Researcher: What is the target?

Modeller: It is an actinomycete RNA polymerase sigma-70 factor, possibly just one domain of it. Sigma factors direct the polymerase to promoters.

Researcher: The target sequence is MTEEDEAAFDEFLAARSTALLRTAILVCGASESDAEDMVQNALEKVYRHWPRIRHDNPEAYARRVVVNGAISKARRRKVLREITFAQPPETPVESPDLGLRDVLITELRKLPARMRAVLVLRYWEDLSEAETAALLGCSVGTVKSQAARGLARVRAHMENLEGASA

The starting binder is PPPPSAPASVRERIERQMRRNDEADARATERRTGRRPRSVEDQGGWVDDFARRLRRVYRGEDPDDRR

This is the structural model for those sequences.
């Protein structure tokens, strides 16, 4: 890579890594450390392909890597829990000190991984239904149904708690 | 830290920049609230902003919901 390519990559890191991390935290639904690992891996992939993708929307590329990685990782966590669910739940990752502002994160974690990803892409990343469908590799109809169901589940919990401060 | 799968300078550059961005956001949050956030989730109220957006959306009150 040239010195110009290297400088542009550093500018991309400075400008975009925070936004990518926030997206990873929302779609991951697990620890912040897991989200950081996803972002690290995605940005290393961006670097490996930097001369090609720097002019072809590298943020969208990184977003796709993070979101699809989170879905795959959630699937692996679910399989591990199913292997052990012949016994009492013994992977209580849910009891860590999450801080004072984890109500939404907790609710998102309860959603199936694709449903969670749809809400994040549609309403955090502000992608259209078509853009969301393309990123996830599903139909627009699937995006619409997943968004509606995800919103309904989030709404039900938030309104029951009344603890959702305005 | 484990041996990097990418060149050490690239992995370290990414990690350092993410820490730098996180520290800047944490300091900004501390200036606003008087408390250092415990994690990225707590910084700057962005999780609350997303929660408010979702509430507007499911209530049919979000003007941007038609994109």
């Amino acid at each position: 890579m040239t010195e110009e390519d290297e400088a542009a990559f550093d500018e991309f890191l400075a400008a975009r890594s925070t936004a990518l991390l926030r997206t990873a935290i929302l779609v991951c639904g697990a620890s912040e450390s897991d989200a950081e690992d996803m972002v690290q891996n995605a940005l290393e992939k961006v670097y490996r392909h930097w001369p090609r993708i720097r002019h072809d929307n590298p943020e969208a590329y990184a977003r796709r890597v993070v979101v699809n990685g989170a879905i795959s990782k959630a699937r692996r966590r679910k399989v591990l829990r199913e292997i052990t669910f012949a016994q009492p739940p013994e992977t209580p990752v849910e009891s860590p000190d999450l801080g004072l502002r984890d109500v939404l994160i907790t609710e998102l974690r309860k959603l199936p991984a694709r449903m969670r990803a749809v809400l994040v892409l549609r309403y955090w990343e502000d992608l259209s239904e078509a853009e969301t469908a393309a990123l996830l590799g599903c139909s627009v109809g699937t995006v619409k149904s997943q968004a509606a169901r995800g919103l309904a589940r989030v709404r039900a919990h938030m309104e029951n708690l009344e603890g959702a401060s305005a | 830290p484990p041996p990097p799968s990418a060149p050490a300078s690239v992995r370290e550059r990414i990690e350092r920049q993410m820490r730098r961005n996180d520290e800047a956001d944490a300091r900004a949050t501390e200036r606003r609230t008087g408390r250092r956030p415990r994690s990225v989730e707590d910084q700057g109220g962005w999780v609350d902003d997303f929660a408010r957006r979702l509430r507007r959306v499911y209530r049919g009150e979000d003007p941007d919901d038609r994109r």

Where do they meet?

Modeller: On a mostly helical surface. The binder's first helix lies along the target stretch from Glu6 to Tyr47. A loop leads to its second helix, which reaches target residues from Leu26 to Leu104, Tyr123 and Leu151. Every structure and every verdict on binding here comes from computation, not measurement.

Researcher: Each design changes the binder and is compared with the baseline, the best so far. Take V10E+R11Y+R53S. In helix 1, Val10 touches target Tyr47, while Arg11 hydrogen-bonds to Gln40 and pairs with Glu44. In helix 2, Arg53 holds target Tyr123 and Asp126.

Modeller: The calculation strongly disfavors it. Glu10 and Tyr11 still reach Tyr47 and Gln40, but the salt bridges to Glu44 and Asp126 vanish, and Ser53 only grazes Tyr123. The lost charge pairs may be responsible, though no replacement is isolated.

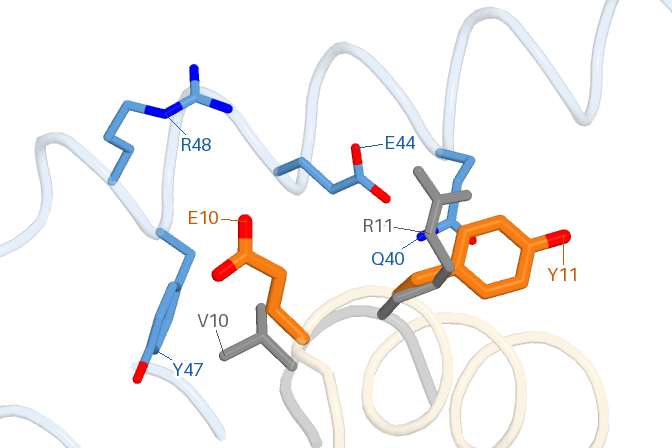
R11Y and V10E near target Gln40, Glu44 and Tyr47, with old side chains gray, new ones orange and target residues blue. These views use one predicted model apiece and draw its polar contacts as dashes; the text goes by what most predictions agree on, which may be fewer bonds.

Researcher: What about R38E, at a loop position with no lasting target contact?

Modeller: Predicted binding is essentially unchanged. Glu38 finds no partner either, which probably explains why reversing the charge matters so little.

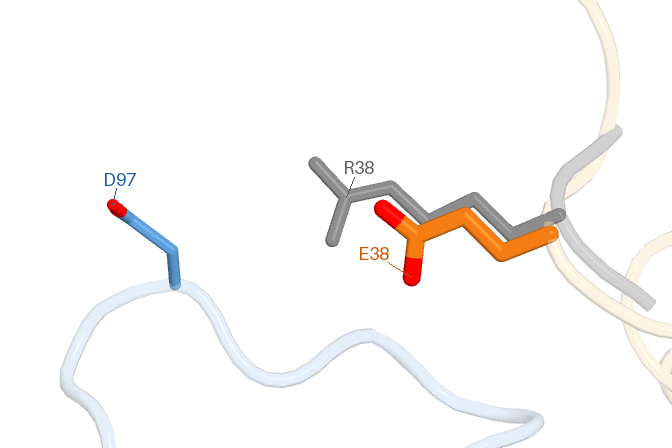
R38E beside target Asp97.

Researcher: And R55K? Arg55, in helix 2, has no stable hold on the target.

Modeller: The calculation is indifferent. Lys55 rests against target Met158 and forms a salt bridge with Glu162, but new contacts need not bring a net gain.

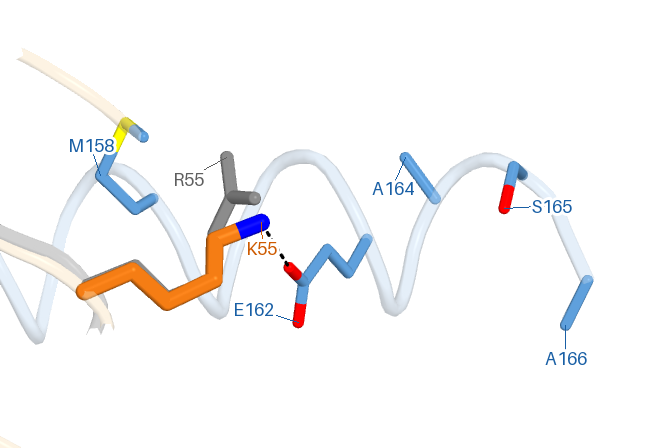
R55K near target Met158 and Glu162.

Researcher: Consider A6H+R11L+R13N. Ala6 is free in the opening loop, Arg11 engages target Gln40 and Glu44, and Arg13 in helix 1 pairs with target Glu6 and Asp10.

Modeller: This is predicted to impair binding severely. His6 stays free, Leu11 merely lies against Glu44, and Asn13 hydrogen-bonds to Asp10. Helix 1 loses its salt bridges to this acidic face, a plausible cause that cannot be assigned to one replacement.

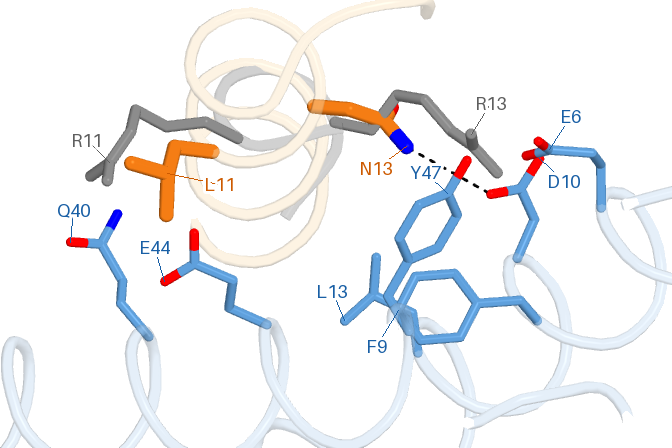
R13N and R11L with target Glu6, Asp10, Gln40 and Glu44.

Researcher: How does I14L fare? Ile14 in helix 1 nestles among target Phe9, Leu13, Gln40, Leu43 and Glu44.

Modeller: It is disfavored by the calculation. Leu14 loses Phe9 and Glu44, and hydrogen bonds from binder Arg11, Asn21 and Val40 disappear. Leucine has the same size but branches farther from the backbone, so shape seems to matter here.

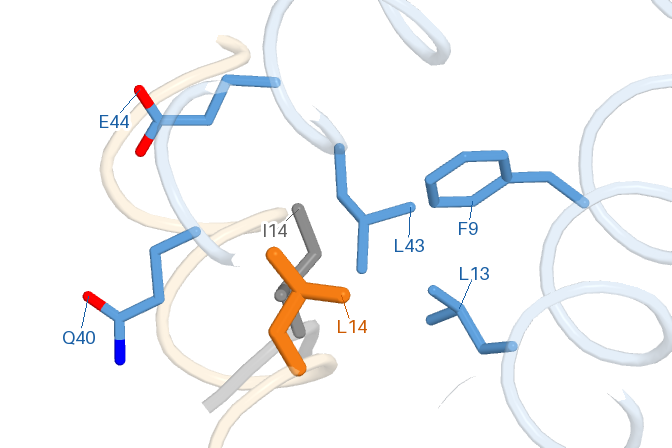
I14L among target Phe9, Leu13, Gln40, Leu43 and Glu44.

Researcher: What of R67F? The binder's terminal arginine bonds to target Arg122 and Asp126.

Modeller: It makes no appreciable difference to the prediction. Phe67 keeps none of those contacts, suggesting that this tail residue contributes little.

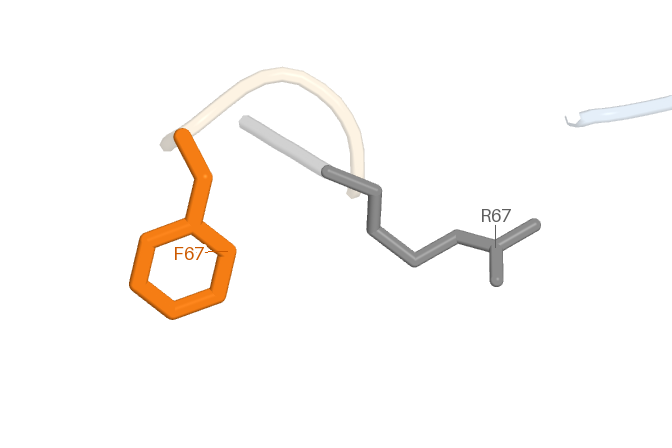
R67F, with the old binder overlaid on the new pose and no target residue close enough to draw.

Researcher: And E41L? Glu41, in the connecting loop, touches target Ile25 and Ile105 and lies near Glu32.

Modeller: The replacement is predicted to improve binding and enters the baseline. Leu41 keeps both isoleucine contacts, while binder Tyr58 gains target Met158 and Glu159. Leucine probably suits the nonpolar neighbors better, and it removes a negative charge beside Glu32.

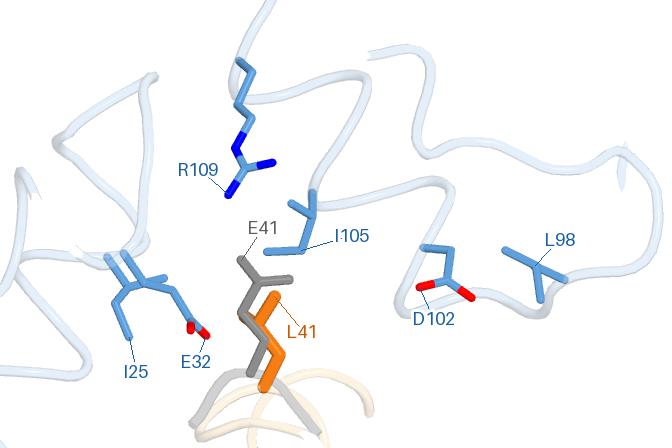
E41L near target Ile25, Glu32 and Ile105.

Researcher: What happens with F50D? Phe50 in helix 2 sits among target Leu26, Leu104, Val120, Tyr123 and Trp124.

Modeller: Predicted binding is heavily impaired. Asp50 retains only Trp124, now with a hydrogen bond, and binder Trp46, Val47 and Ala51 also lose contacts. A short, charged side chain likely leaves this hydrophobic pocket unfilled and is costly to remove from water.

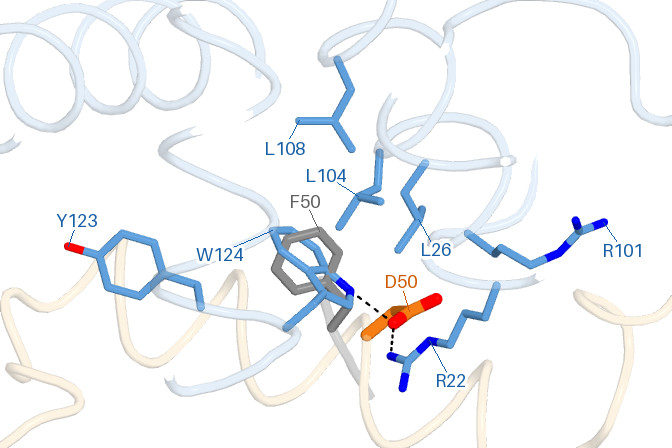
F50D with target Leu26, Leu104, Tyr123 and Trp124.

Researcher: How about R55Q? In this baseline, Arg55 forms a salt bridge with target Glu162.

Modeller: The prediction holds level. Gln55 hydrogen-bonds to Glu162 and touches target Leu100 and Met158, so a positive charge appears optional here.

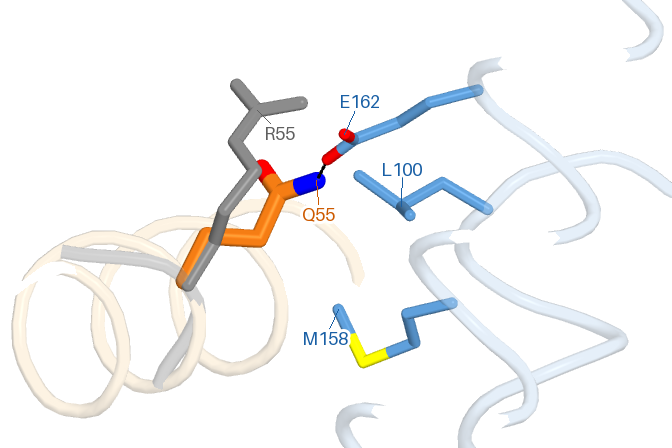
R55Q near target Leu100, Met158 and Glu162.

Researcher: And A51R, where the helix 2 alanine meets target Leu100 and Leu104?

Modeller: It is neither favored nor disfavored. Arg51 trades those leucines for target Met158, which binder Tyr58 stops touching. There seems to be room for a long, flexible side chain.

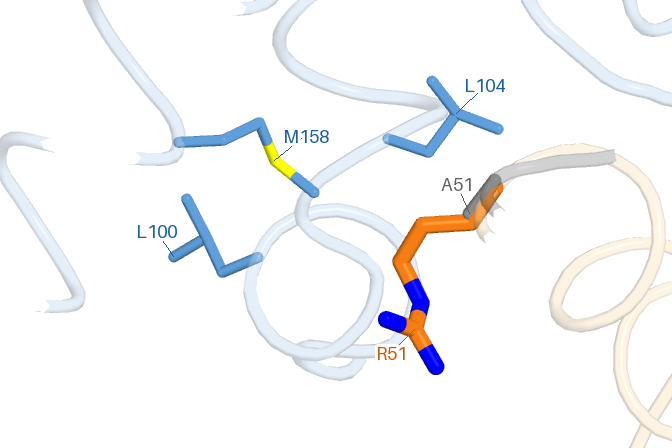
A51R beside target Leu100, Leu104 and Met158.

Researcher: Take E15S+L54F+R67K. Glu15 in helix 1 brushes target Gln40, Leu54 in helix 2 contacts Leu104 and Tyr123, and Arg67 now lies near the target's like-charged Arg122.

Modeller: The calculation rates it about even. Ser15 still brushes Gln40, and Lys67 is free. Phe54 additionally reaches target Leu119, Leu151, Val154 and Met158, but binder Phe50, Ala51 and Arg53 each give up some packing. The ring may gain space at its neighbors' expense.

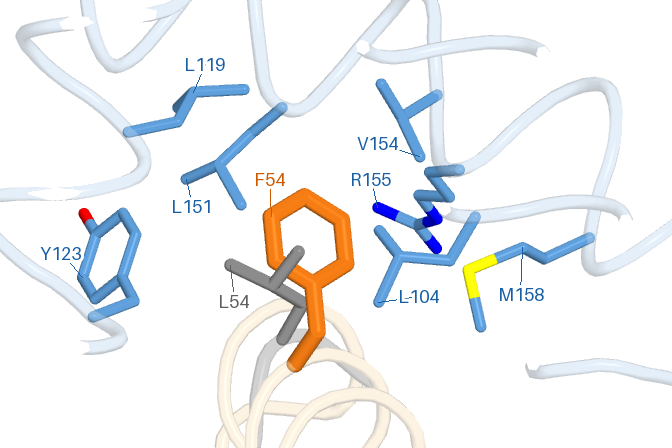
L54F among target Leu104, Leu119, Tyr123, Leu151, Val154 and Met158.

Researcher: What does D65P do? Asp65, in the tail, hydrogen-bonds to target Tyr123.

Modeller: Predicted binding hardly moves. Pro65 makes no lasting contact, and binder Leu54 slips off target Leu104. The aspartate's hydrogen bond looks dispensable.

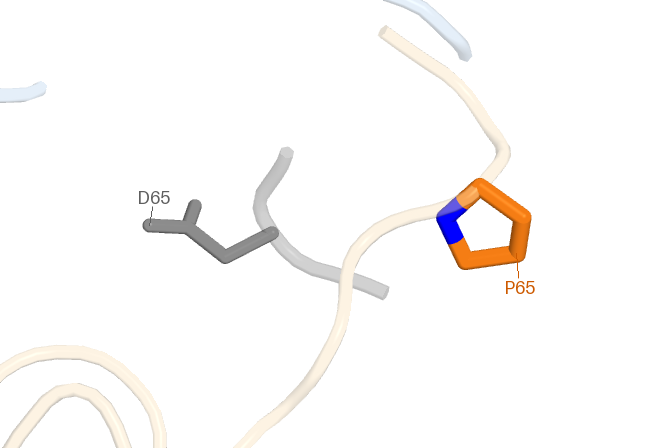
D65P, with the old binder overlaid on the new pose and no target residue close enough to draw.

Researcher: Consider D42Q+L54A+V57M. Asp42 in the loop pairs with target Arg101. In helix 2, Leu54 touches target Leu104 and Tyr123, and Val57 touches Tyr123 and Leu151.

Modeller: The combination is predicted to impair binding. Met57 keeps the valine's partners, but Gln42 loses the salt bridge and Ala54 loses Tyr123. Binder Phe50 also leaves Val120 and Tyr123. Thinner packing, the missing charge pair or both could explain it.

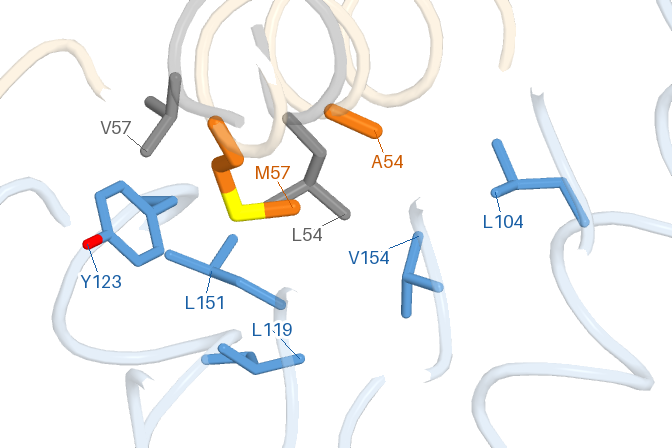
V57M and L54A near target Leu104, Tyr123 and Leu151.

Researcher: And D25N+D48E+D65A? Asp25 in helix 1 skims target Thr18 and Arg22, Asp48 in helix 2 bonds to the backbone of Arg101, and Asp65 bonds to Tyr123.

Modeller: The calculation favors this design, and all three replacements join Leu41 in the baseline. Asn25 hydrogen-bonds to Thr18, Glu48 lies against Arg101, and Ala65 bonds through its backbone to target Arg122. Binder Arg67 adds a backbone hydrogen bond with target Glu129. Better polar contacts may account for the gain, but the credit belongs to the set.

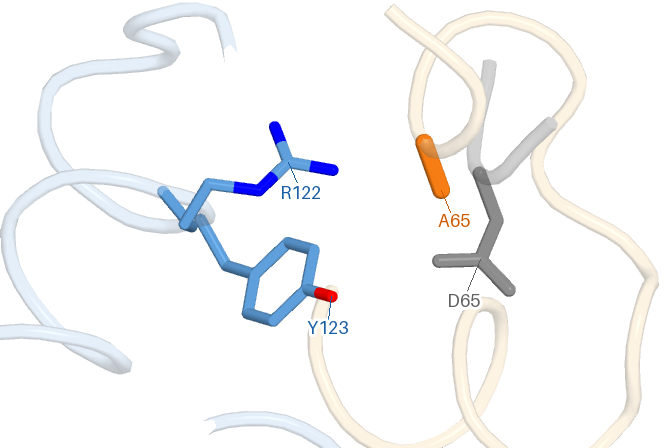
D65A beside target Arg122 and Tyr123.

Researcher: What about M18I? Met18 in helix 1 rests on target Glu36 and Val39.

Modeller: There is little predicted change. Ile18 only lightly touches target Ser17, Leu21, Val39 and Leu43, so close packing at this position seems unnecessary.

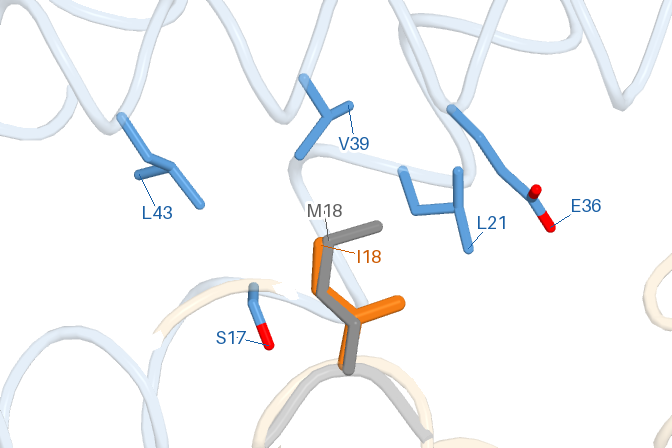
M18I near target Ser17, Leu21, Glu36, Val39 and Leu43.

Researcher: How does I14L+V47E+R55F do? Ile14 fills its site by target Phe9 and Leu43. In helix 2, Val47 contacts target Arg101 and Ile105, while Arg55 skims Leu100, Met158 and Glu162.

Modeller: It is sharply disfavored. Leu14 keeps only Leu13 and Leu43, Glu47 loses Ile105, and Phe55 rests on Met158. Binder Asn21 and Asn25 lose hydrogen bonds too. I14L is already unfavorable alone, and a charge at the formerly nonpolar position 47 may add to the damage.

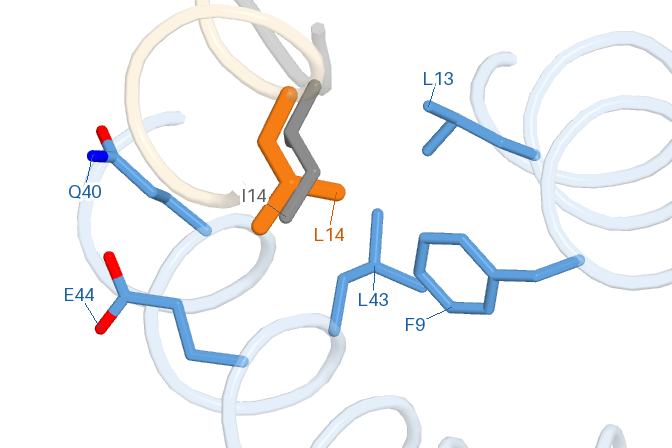
I14L with target Phe9, Leu13, Gln40, Leu43 and Glu44.

Researcher: Take V10M+Q17L+R53A. Val10 touches target Tyr47, Gln17 in helix 1 touches Leu13 and Ala14, and Arg53 holds Tyr123 and Asp126.

Modeller: The calculation disfavors it. Met10 keeps Tyr47, Leu17 loses Ala14, and Ala53 gives up both the hydrogen bond to Tyr123 and the salt bridge to Asp126. Both designs that shorten Arg53 suffer, which points to that residue, although both also change Val10 and another position.

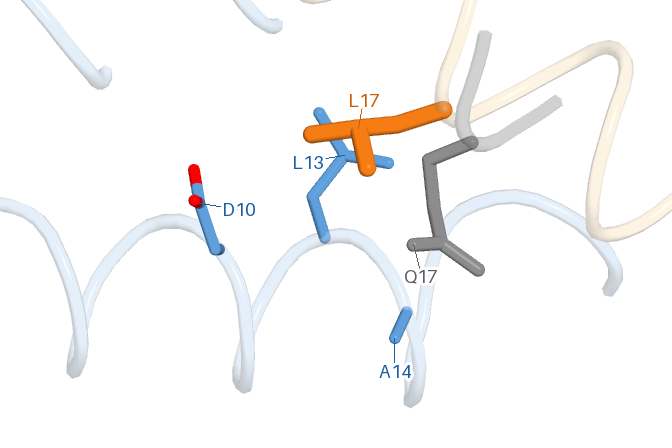
Q17L near target Asp10, Leu13 and Ala14.

Researcher: And R13K, at the arginine paired with target Glu6 and Asp10?

Modeller: Predicted binding stays much the same. Lys13 preserves both salt bridges and lies against Asp10 and target Leu13. Either positive side chain appears to serve.

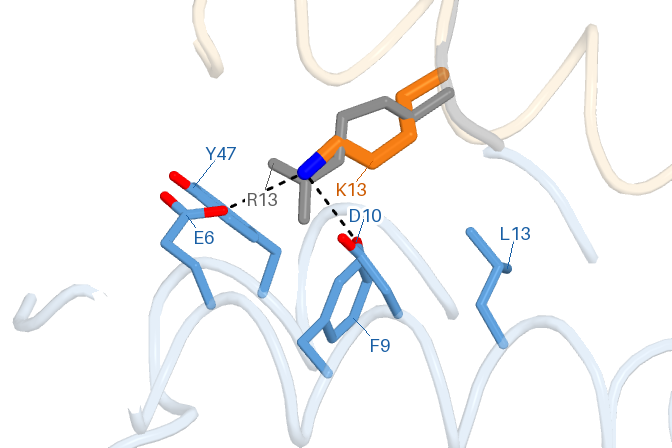
R13K with target Glu6, Asp10 and Leu13.

Researcher: What of L41V+V47E+Y58R? Leu41 touches target Ile105, and Val47 touches Arg101 and Ile105. Tyr58 in helix 2 lies across target Leu151, Arg155, Met158 and Glu159, with a backbone hydrogen bond to Arg155.

Modeller: It is predicted to impair binding greatly. Val41 keeps Ile105, Glu47 shifts to target Leu104, and Arg58 scarcely reaches Arg155. Binder Asp42 and Glu48 also lose Arg101. Removing the aromatic ring and placing a charge among nonpolar residues are both plausible causes, and this design cannot separate them.

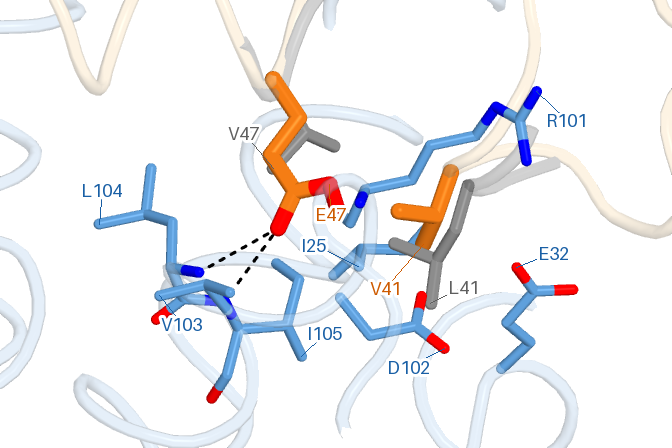
V47E and L41V near target Ile25, Arg101, Leu104 and Ile105.

Researcher: Which design comes out best overall?

Modeller: The one carrying D25N+E41L+D48E+D65A. It is predicted to bind far better than the start, with a confidently modelled interface.

Its sequence is PPPPSAPASVRERIERQMRRNDEANARATERRTGRRPRSVLDQGGWVEDFARRLRRVYRGEDPDARR

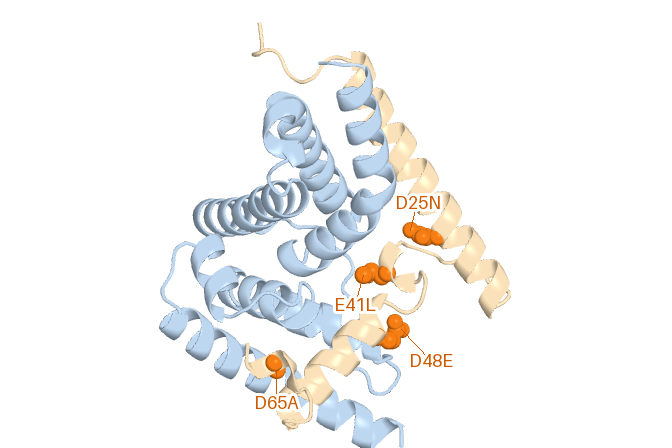
The final complex, with the target pale blue, the binder pale orange and side chains that differ from the start as orange spheres.

Researcher: So what does this target want from a binder?

Modeller: The predictions favor well-fitted hydrophobic side chains flanked by complementary charges. Single replacements give the clearest evidence. They support phenylalanine at binder position 50, in the pocket around target Leu26, Tyr123 and Trp124, and isoleucine at 14, against target Phe9 and Leu43. At 41, near target Ile105 and Glu32, they prefer leucine to glutamate.

Combined replacements suggest, less firmly, keeping nonpolar Val47, a large hydrophobic residue at 54 and aromatic Tyr58. They also support positive residues at 13 and 53, and perhaps 11, facing target acids, and Asp42 facing target Arg101. Asn25, Glu48 and Ala65 are favored as a group. Binder Trp46 packs broadly, but no design tests it. Positions 18, 38, 51, 55 and 67 tolerate the single replacements tried.

The predictions argue against putting acids into the hydrophobic patches, stripping positive charges opposite the acidic ones, and assuming that leucine can stand in for isoleucine.